# Exploring a nanobody interface with a ribonuclease P protein

The target is the ribonuclease P protein component from Gammaproteobacteria.

Target sequence: MVSFSFPRQRRLLSAGDFRHVFDQACYKAYCPGLLLLAAPSQTEETRLGFVIGKKHVRLAVNRNRIKRVVRDSFRHHQHDLPPLDIIVLAVKGAANIDTQQLHGQLDKAWRQLCRKAQTKSHQDGQAPKTRNRAAKHQA

Starting nanobody, numbered sequentially along the chain: EVQLVESGGGLVQTGDSLRLSCAASGSDIDLQNAAWFRQAPGKQRELVARVLDDNKVAYADFAKVRFTISRDTAKQTVYLQMSSLRPEDTAVYYCAVWYSGRWYWGQGTQVTVSS

Structure prediction before any mutation:
Amino acid sequence: MVSFSFPRQRRLLSAGDFRHVFDQACYKAYCPGLLLLAAPSQTEETRLGFVIGKKHVRLAVNRNRIKRVVRDSFRHHQHDLPPLDIIVLAVKGAANIDTQQLHGQLDKAWRQLCRKAQTKSHQDGQAPKTRNRAAKHQA
Amino acid sequence: EVQLVESGGGLVQTGDSLRLSCAASGSDIDLQNAAWFRQAPGKQRELVARVLDDNKVAYADFAKVRFTISRDTAKQTVYLQMSSLRPEDTAVYYCAVWYSGRWYWGQGTQVTVSS
């Protein structure tokens, strides 16, 4: 039985990665207890990092539960986001997060980030079929 | 499919300027989310500059002063103006466009800066 970890390419790892987001953040979204800060990604992929400290969430098991729910929600949305570096920051109220409700709250927050970072050309929600070759695109 | 073709690379000397061009063809994209990346030998590919919706631009720290990204939507072209080039700018430079949930990449153009 294989358990997949959060791959290195999708993580903010260094102090410099986090500083970049704090310095360059141009989008944000809010859930109760969490703030999502986003800057244009410095890589090809959307990356995710956490700042969830003991002062907001005392027990490590609860900090890890929040991180797991956020990562799982991120997997469902990562391809809809243009590439961003995102910090999930615990704020006032983080100790009271209901992880059942968090999934729905995160869905709204990802859509908010996507909307703020998207261009107007995606208003219809679907790219048109290619016009370059009549037989090329049959799927 | 979206196709991207870079041009303008070459061998130059320290202090020189170069302008890279990226011509886009294919789907009805307007280049609203375009970028230049670069990859030096033995390093991971890294962002140089992005142009976002409403003309917001973002630069890597090394590029903020010396490089300028722009686009000409009438020509379906994205540019990278590079000034005051240094040997550490030596890399393959890639044009990229974010469209329909993924990056589309050009073939890359080599920039080599001699001391």

All structures and effects on binding described here are computational predictions, not measurements.

## CDR1 and the middle of CDR2

The first variant made the edit S27V in the nanobody's CDR1, where serine had no lasting contact with the target. It was predicted to impair binding severely. The model found no reliable pose, and the contacts do not explain why.

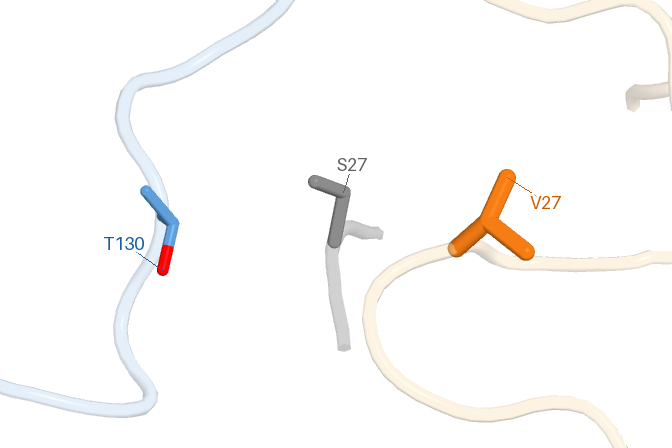
S27V overlaid on the earlier pose near target T130, with the old side chain gray, the new one orange and the target blue. Only one of the repeated predictions is pictured each time, with dashes for its possible hydrogen bonds; the text goes by what most predictions agree on, which may be fewer bonds.

K56V replaced a CDR2 lysine that only grazed target Y27. Predicted affinity increased, making this the baseline. In a shifted pose, valine rested against target P40, while the nanobody's L52 gained contact with Y27. A compact nonpolar side chain probably suited these rings better than a long, charged one.

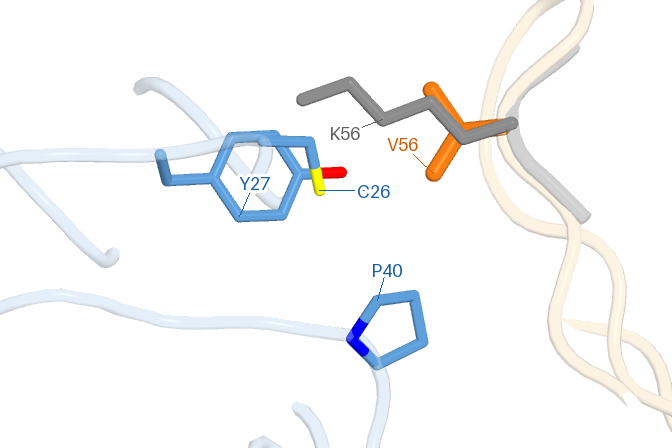
K56V beside target C26, Y27 and P40, with the old binder overlaid on the new pose.

R50Y changed a CDR2 arginine that lay against target P83 and hydrogen-bonded to its backbone. The variant scored far below the baseline and could not be placed confidently. With the surrounding residues as they then stood, a rigid ring may have been hard to accommodate.

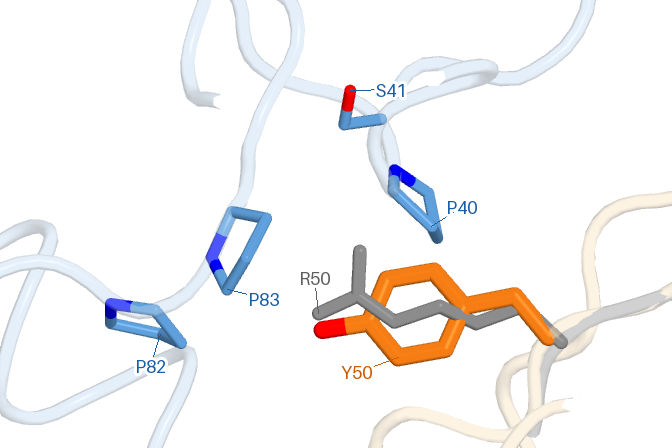
R50Y overlaid on the earlier pose near target P40, S41, P82 and P83.

Y59I altered a CDR2 residue whose backbone hydrogen-bonded to target Q42. The result was a large predicted loss, with no dependable pose. Isoleucine retains the same backbone groups, so that bond alone offers no explanation.

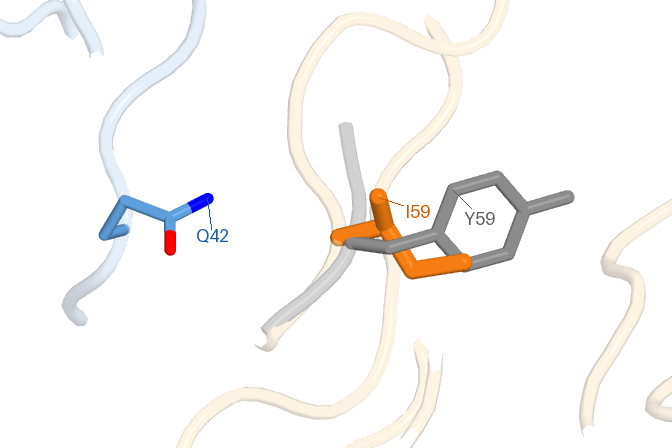
Y59I overlaid on the earlier pose beside target Q42.

Nearby, V57D swapped out a valine that brushed target Q24. Predicted affinity fell sharply, and the docking became uncertain. So faint a contact hardly accounts for this; the charge may have unsettled CDR2 itself.

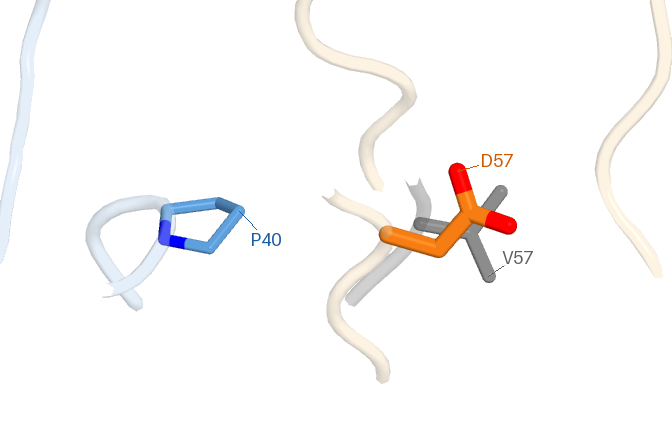
V57D overlaid on the earlier pose near target P40.

R50I returned to the arginine that touched and hydrogen-bonded to target P83. It scored far below the baseline, again without a trustworthy pose. Isoleucine's side chain cannot donate a hydrogen bond, which may have contributed.

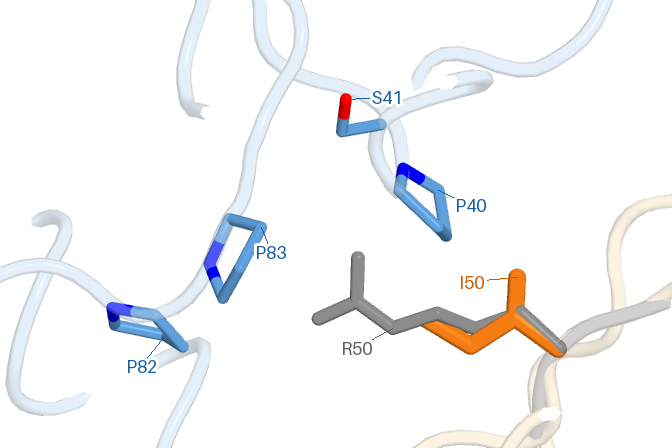
R50I overlaid on the earlier pose near target P40, S41, P82 and P83.

## The loops facing target A117 to S121

Q32N in CDR1 came together with D53G in CDR2. The glutamine had skimmed target Q118 through S121, and the aspartate had skimmed T119. The pair was predicted to improve binding, and both edits joined the baseline. N32 now lightly touched target Q118, and G53 lightly touched Y27 and A117, while the nanobody's Y59 lost its backbone bond. Smaller residues may have let the loops settle differently, though neither edit could be credited alone.

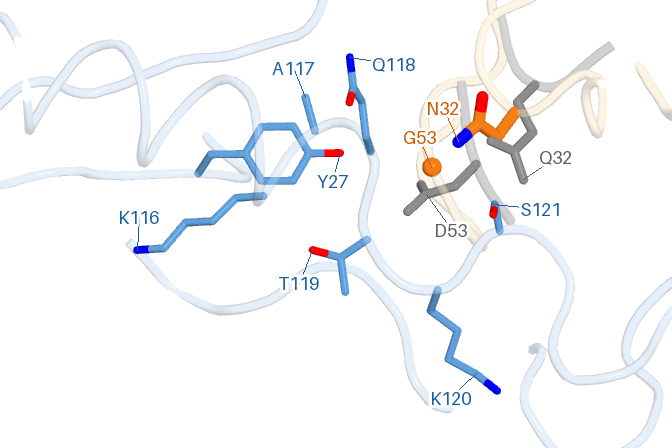
Q32N and D53G with target Y27 and the stretch from K116 to S121.

D30E lengthened a CDR1 acid that had no persistent partner. Predicted affinity was essentially unchanged, so the baseline stayed. The pose moved and glutamate just reached target K120, apparently too loosely for the opposite charges to help.

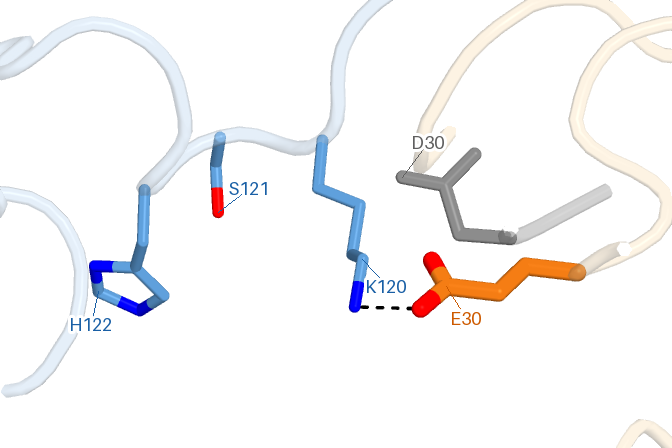
D30E near target K120, S121 and H122.

## CDR2 against target Y27 and P40

L52W enlarged a leucine nestled against target Y27, P40 and A117. A large predicted loss followed. Tryptophan kept those partners and added hydrogen bonds to Y27 and the A117 backbone, but the pose shifted and the nanobody's V56 lost target C26 and P40. The bulky ring seems to have won its contacts at a neighbor's expense.

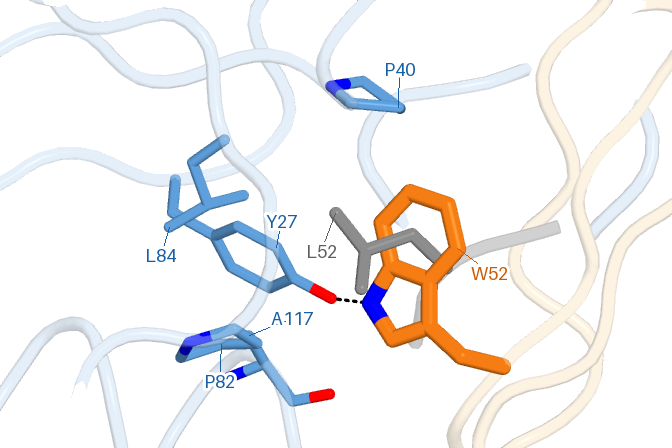
L52W among target Y27, P40, P82, L84 and A117.

The next variant combined L52D, at that same leucine, with I29V, at a CDR1 position lacking steady target contact. It scored far below the baseline and yielded no convincing pose. Burying a charge against largely nonpolar groups is a plausible cause, although I29V may have contributed.

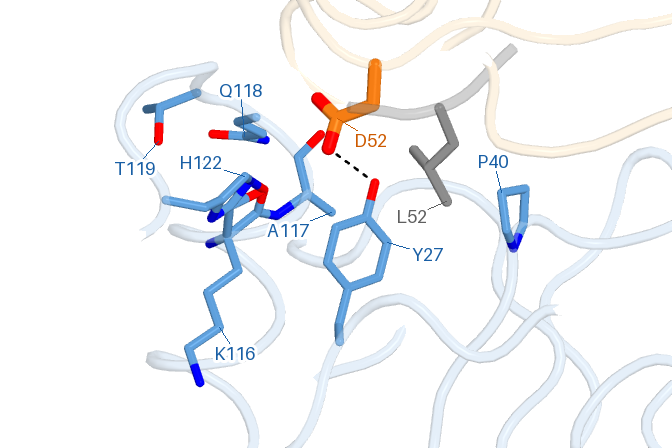
L52D near target Y27, P40 and A117.

V56W replaced the valine that sat against target C26 and P40. Predicted affinity decreased. Tryptophan held on to C26 but lost P40, suggesting that the smaller valine fitted better between them.

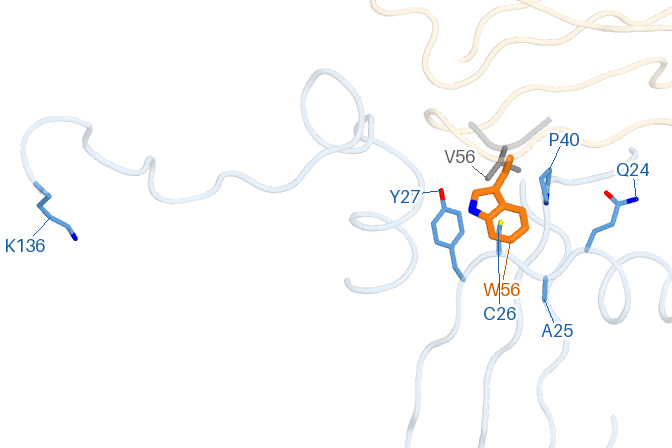
V56W beside target C26, Y27 and P40.

## CDR2 along target P40 to Q42

R50N and Y59L were made together, changing the arginine bonded to the target's P83 backbone and a tyrosine now barely reaching Q42. The pair was predicted to impair binding greatly, and no pose was credible. Asparagine may be too short to replace arginine, but earlier edits at each position had also scored poorly, so either could be responsible.

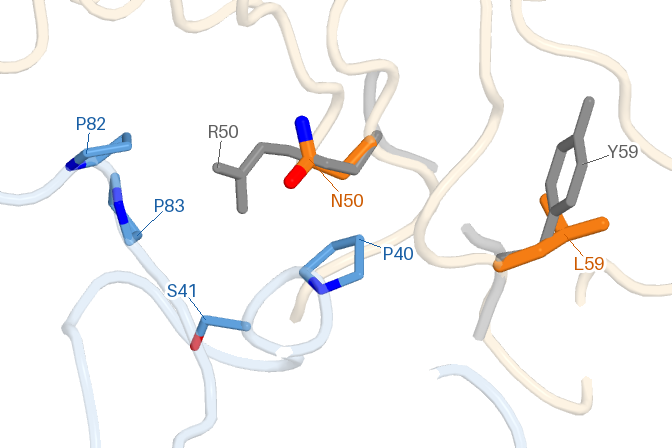
R50N and Y59L overlaid on the earlier pose, with target P40, S41, P82 and P83.

D54S and A58L altered an aspartate resting on target K120 and an alanine resting on P40. This brought a predicted gain, and both were carried forward. Leucine spanned target H20, P40 and Q42, while serine only brushed T119 and S121. In the adjusted pose, the nanobody's R50 added a hydrogen bond to the target's S41 backbone. Leucine's broader coverage is a likely reason, though it was never tested separately.

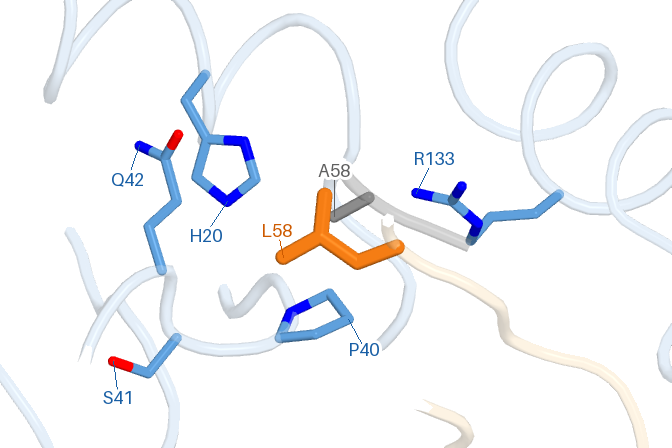
A58L beside target H20, P40, S41 and Q42.

R50Y was then tried on this baseline, where arginine touched target P83 and bonded to the backbones of S41 and P83. The variant scored above the baseline and replaced it. Tyrosine kept a bond to the P83 backbone and lay against both P40 and P83. As the pose shifted, the nanobody's N33 gained target P82 and a bond to the A117 backbone, and its L52 reached L84.

Aromatic rings pack well against prolines, yet this very edit had earlier caused a large predicted loss. The intervening edits presumably created a setting in which the ring fitted.

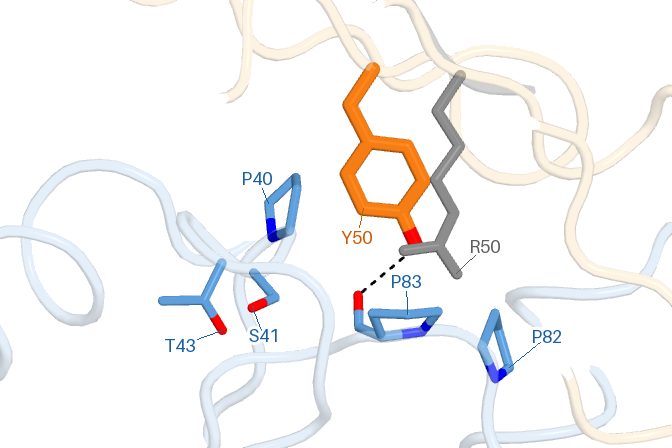
R50Y among target P40, S41, T43, P82 and P83.

## CDR3 and the target's P82 and P83

Y99Q changed a CDR3 tyrosine with no regular target contact. It scored about level with the baseline and was not kept. Glutamine found no partner either, and although the pose moved and the nanobody's N33 lost its bond to target A117, the prediction barely responded.

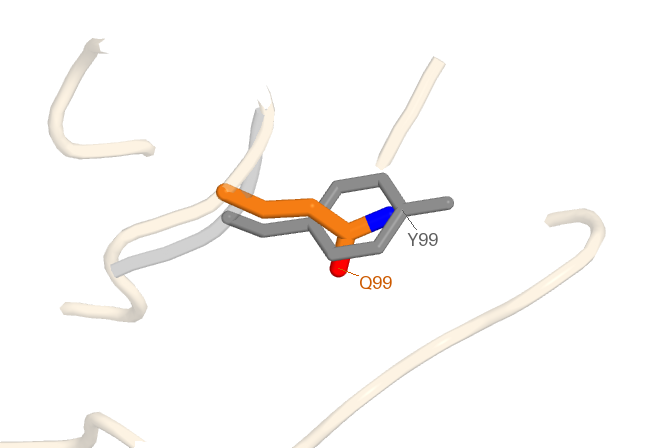
Y99Q, with no target residue close enough to be drawn.

N55H in CDR2 was paired with W98Y in CDR3. The asparagine had grazed target K136, and the tryptophan had covered L81, P82 and P83. Predicted affinity dropped steeply. Histidine made no steady contact, while tyrosine retained all three partners and bonded to the H79 and L81 backbones. However, the nanobody's N33 lost its bond to target A117, and its L52 lost L84. The new bonds may have favored a poorer overall pose, though the two edits' effects could not be separated.

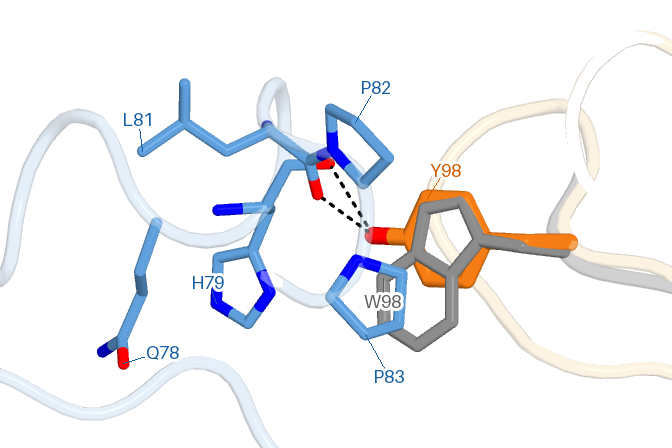
W98Y near target H79, L81, P82 and P83, with the old binder overlaid on the new pose.

N32S and Y50H came next. The asparagine had contacted target Q118 and T119, bonding to the Q118 backbone, and the tyrosine had bridged P40 and P83. The variant scored far below the baseline. Serine kept only its packing against Q118, and histidine bonded to the backbone of S41 instead of P83. The nanobody's F37 gained target T43, but its N33 and L52 both lost P82, and N33 lost its A117 bond. Either shorter side chain could have loosened this network.

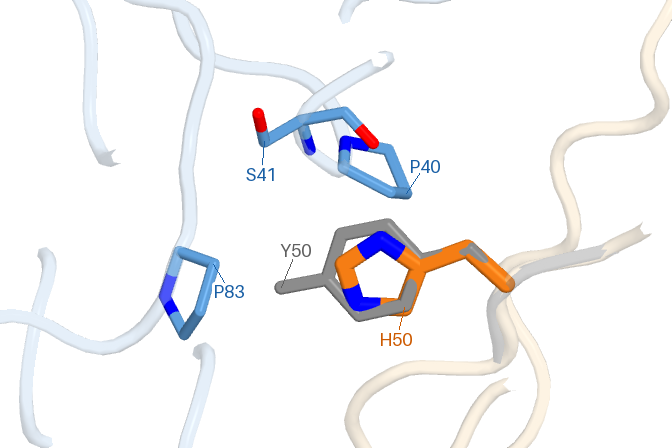
Y50H near target P40, S41 and P83, with the old binder overlaid on the new pose.

Y50R restored arginine in place of the proline-bridging tyrosine, alongside G101E at a CDR3 glycine that just touched target H79. The combination was predicted to impair binding. Arginine preserved tyrosine's contacts, but the nanobody's N33 lost target P82 and its L52 lost L84. Glutamate leaned on target H79, close to the like-charged D80. Both repulsion and the missing ring could have mattered.

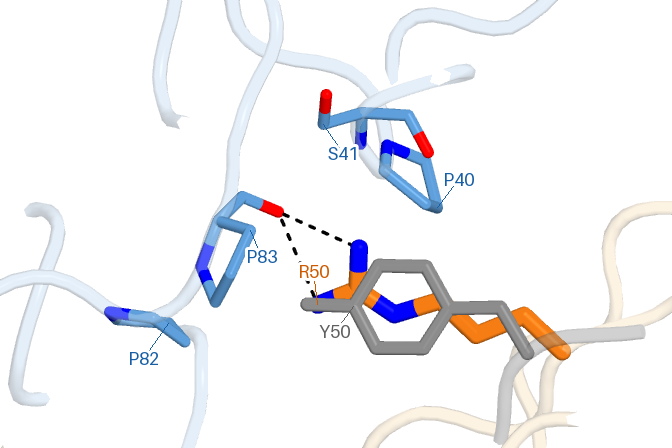
Y50R among target P40, S41, P82 and P83.

## The whole interface

The best design carried Q32N, R50Y, D53G, D54S, K56V and A58L. It scored far above the starting nanobody and had a confidently predicted interface.

Its sequence: EVQLVESGGGLVQTGDSLRLSCAASGSDIDLNNAAWFRQAPGKQRELVAYVLGSNVVLYADFAKVRFTISRDTAKQTVYLQMSSLRPEDTAVYYCAVWYSGRWYWGQGTQVTVSS

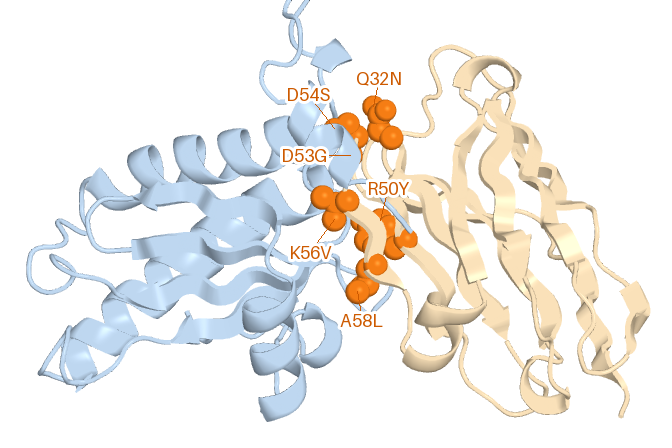
The final complex, with the target pale blue, the binder pale orange and side chains that differ from the start as orange spheres.

The predictions favor nonpolar side chains of the right size around target P40: leucine at binder position 52 against Y27, P40, P82 and L84, valine at 56 against C26, Y27 and P40, and leucine at 58 reaching H20 and Q42. Position 50 appears to need a long side chain that can hydrogen-bond to the target's P83 backbone, with tyrosine preferred only once the other retained edits were present.

Around this core, the favored design uses W98 to cover target L81 through P83, and N32 and N33 to bond to the Q118 and A117 backbones. Its F37, R45, W103 and W105 surround target E44, with R45 forming a salt bridge, while its L47 meets Q42. Those last five binder positions were never varied.

The predictions argue against tryptophan at binder positions 52 or 56, aspartate at 57, valine at 27, and isoleucine at 50 or 59. Paired edits also suggest caution with a charge at 52 or an acid near target D80. Overall, they favor preserving the shared packing over adding hydrogen bonds that displace it.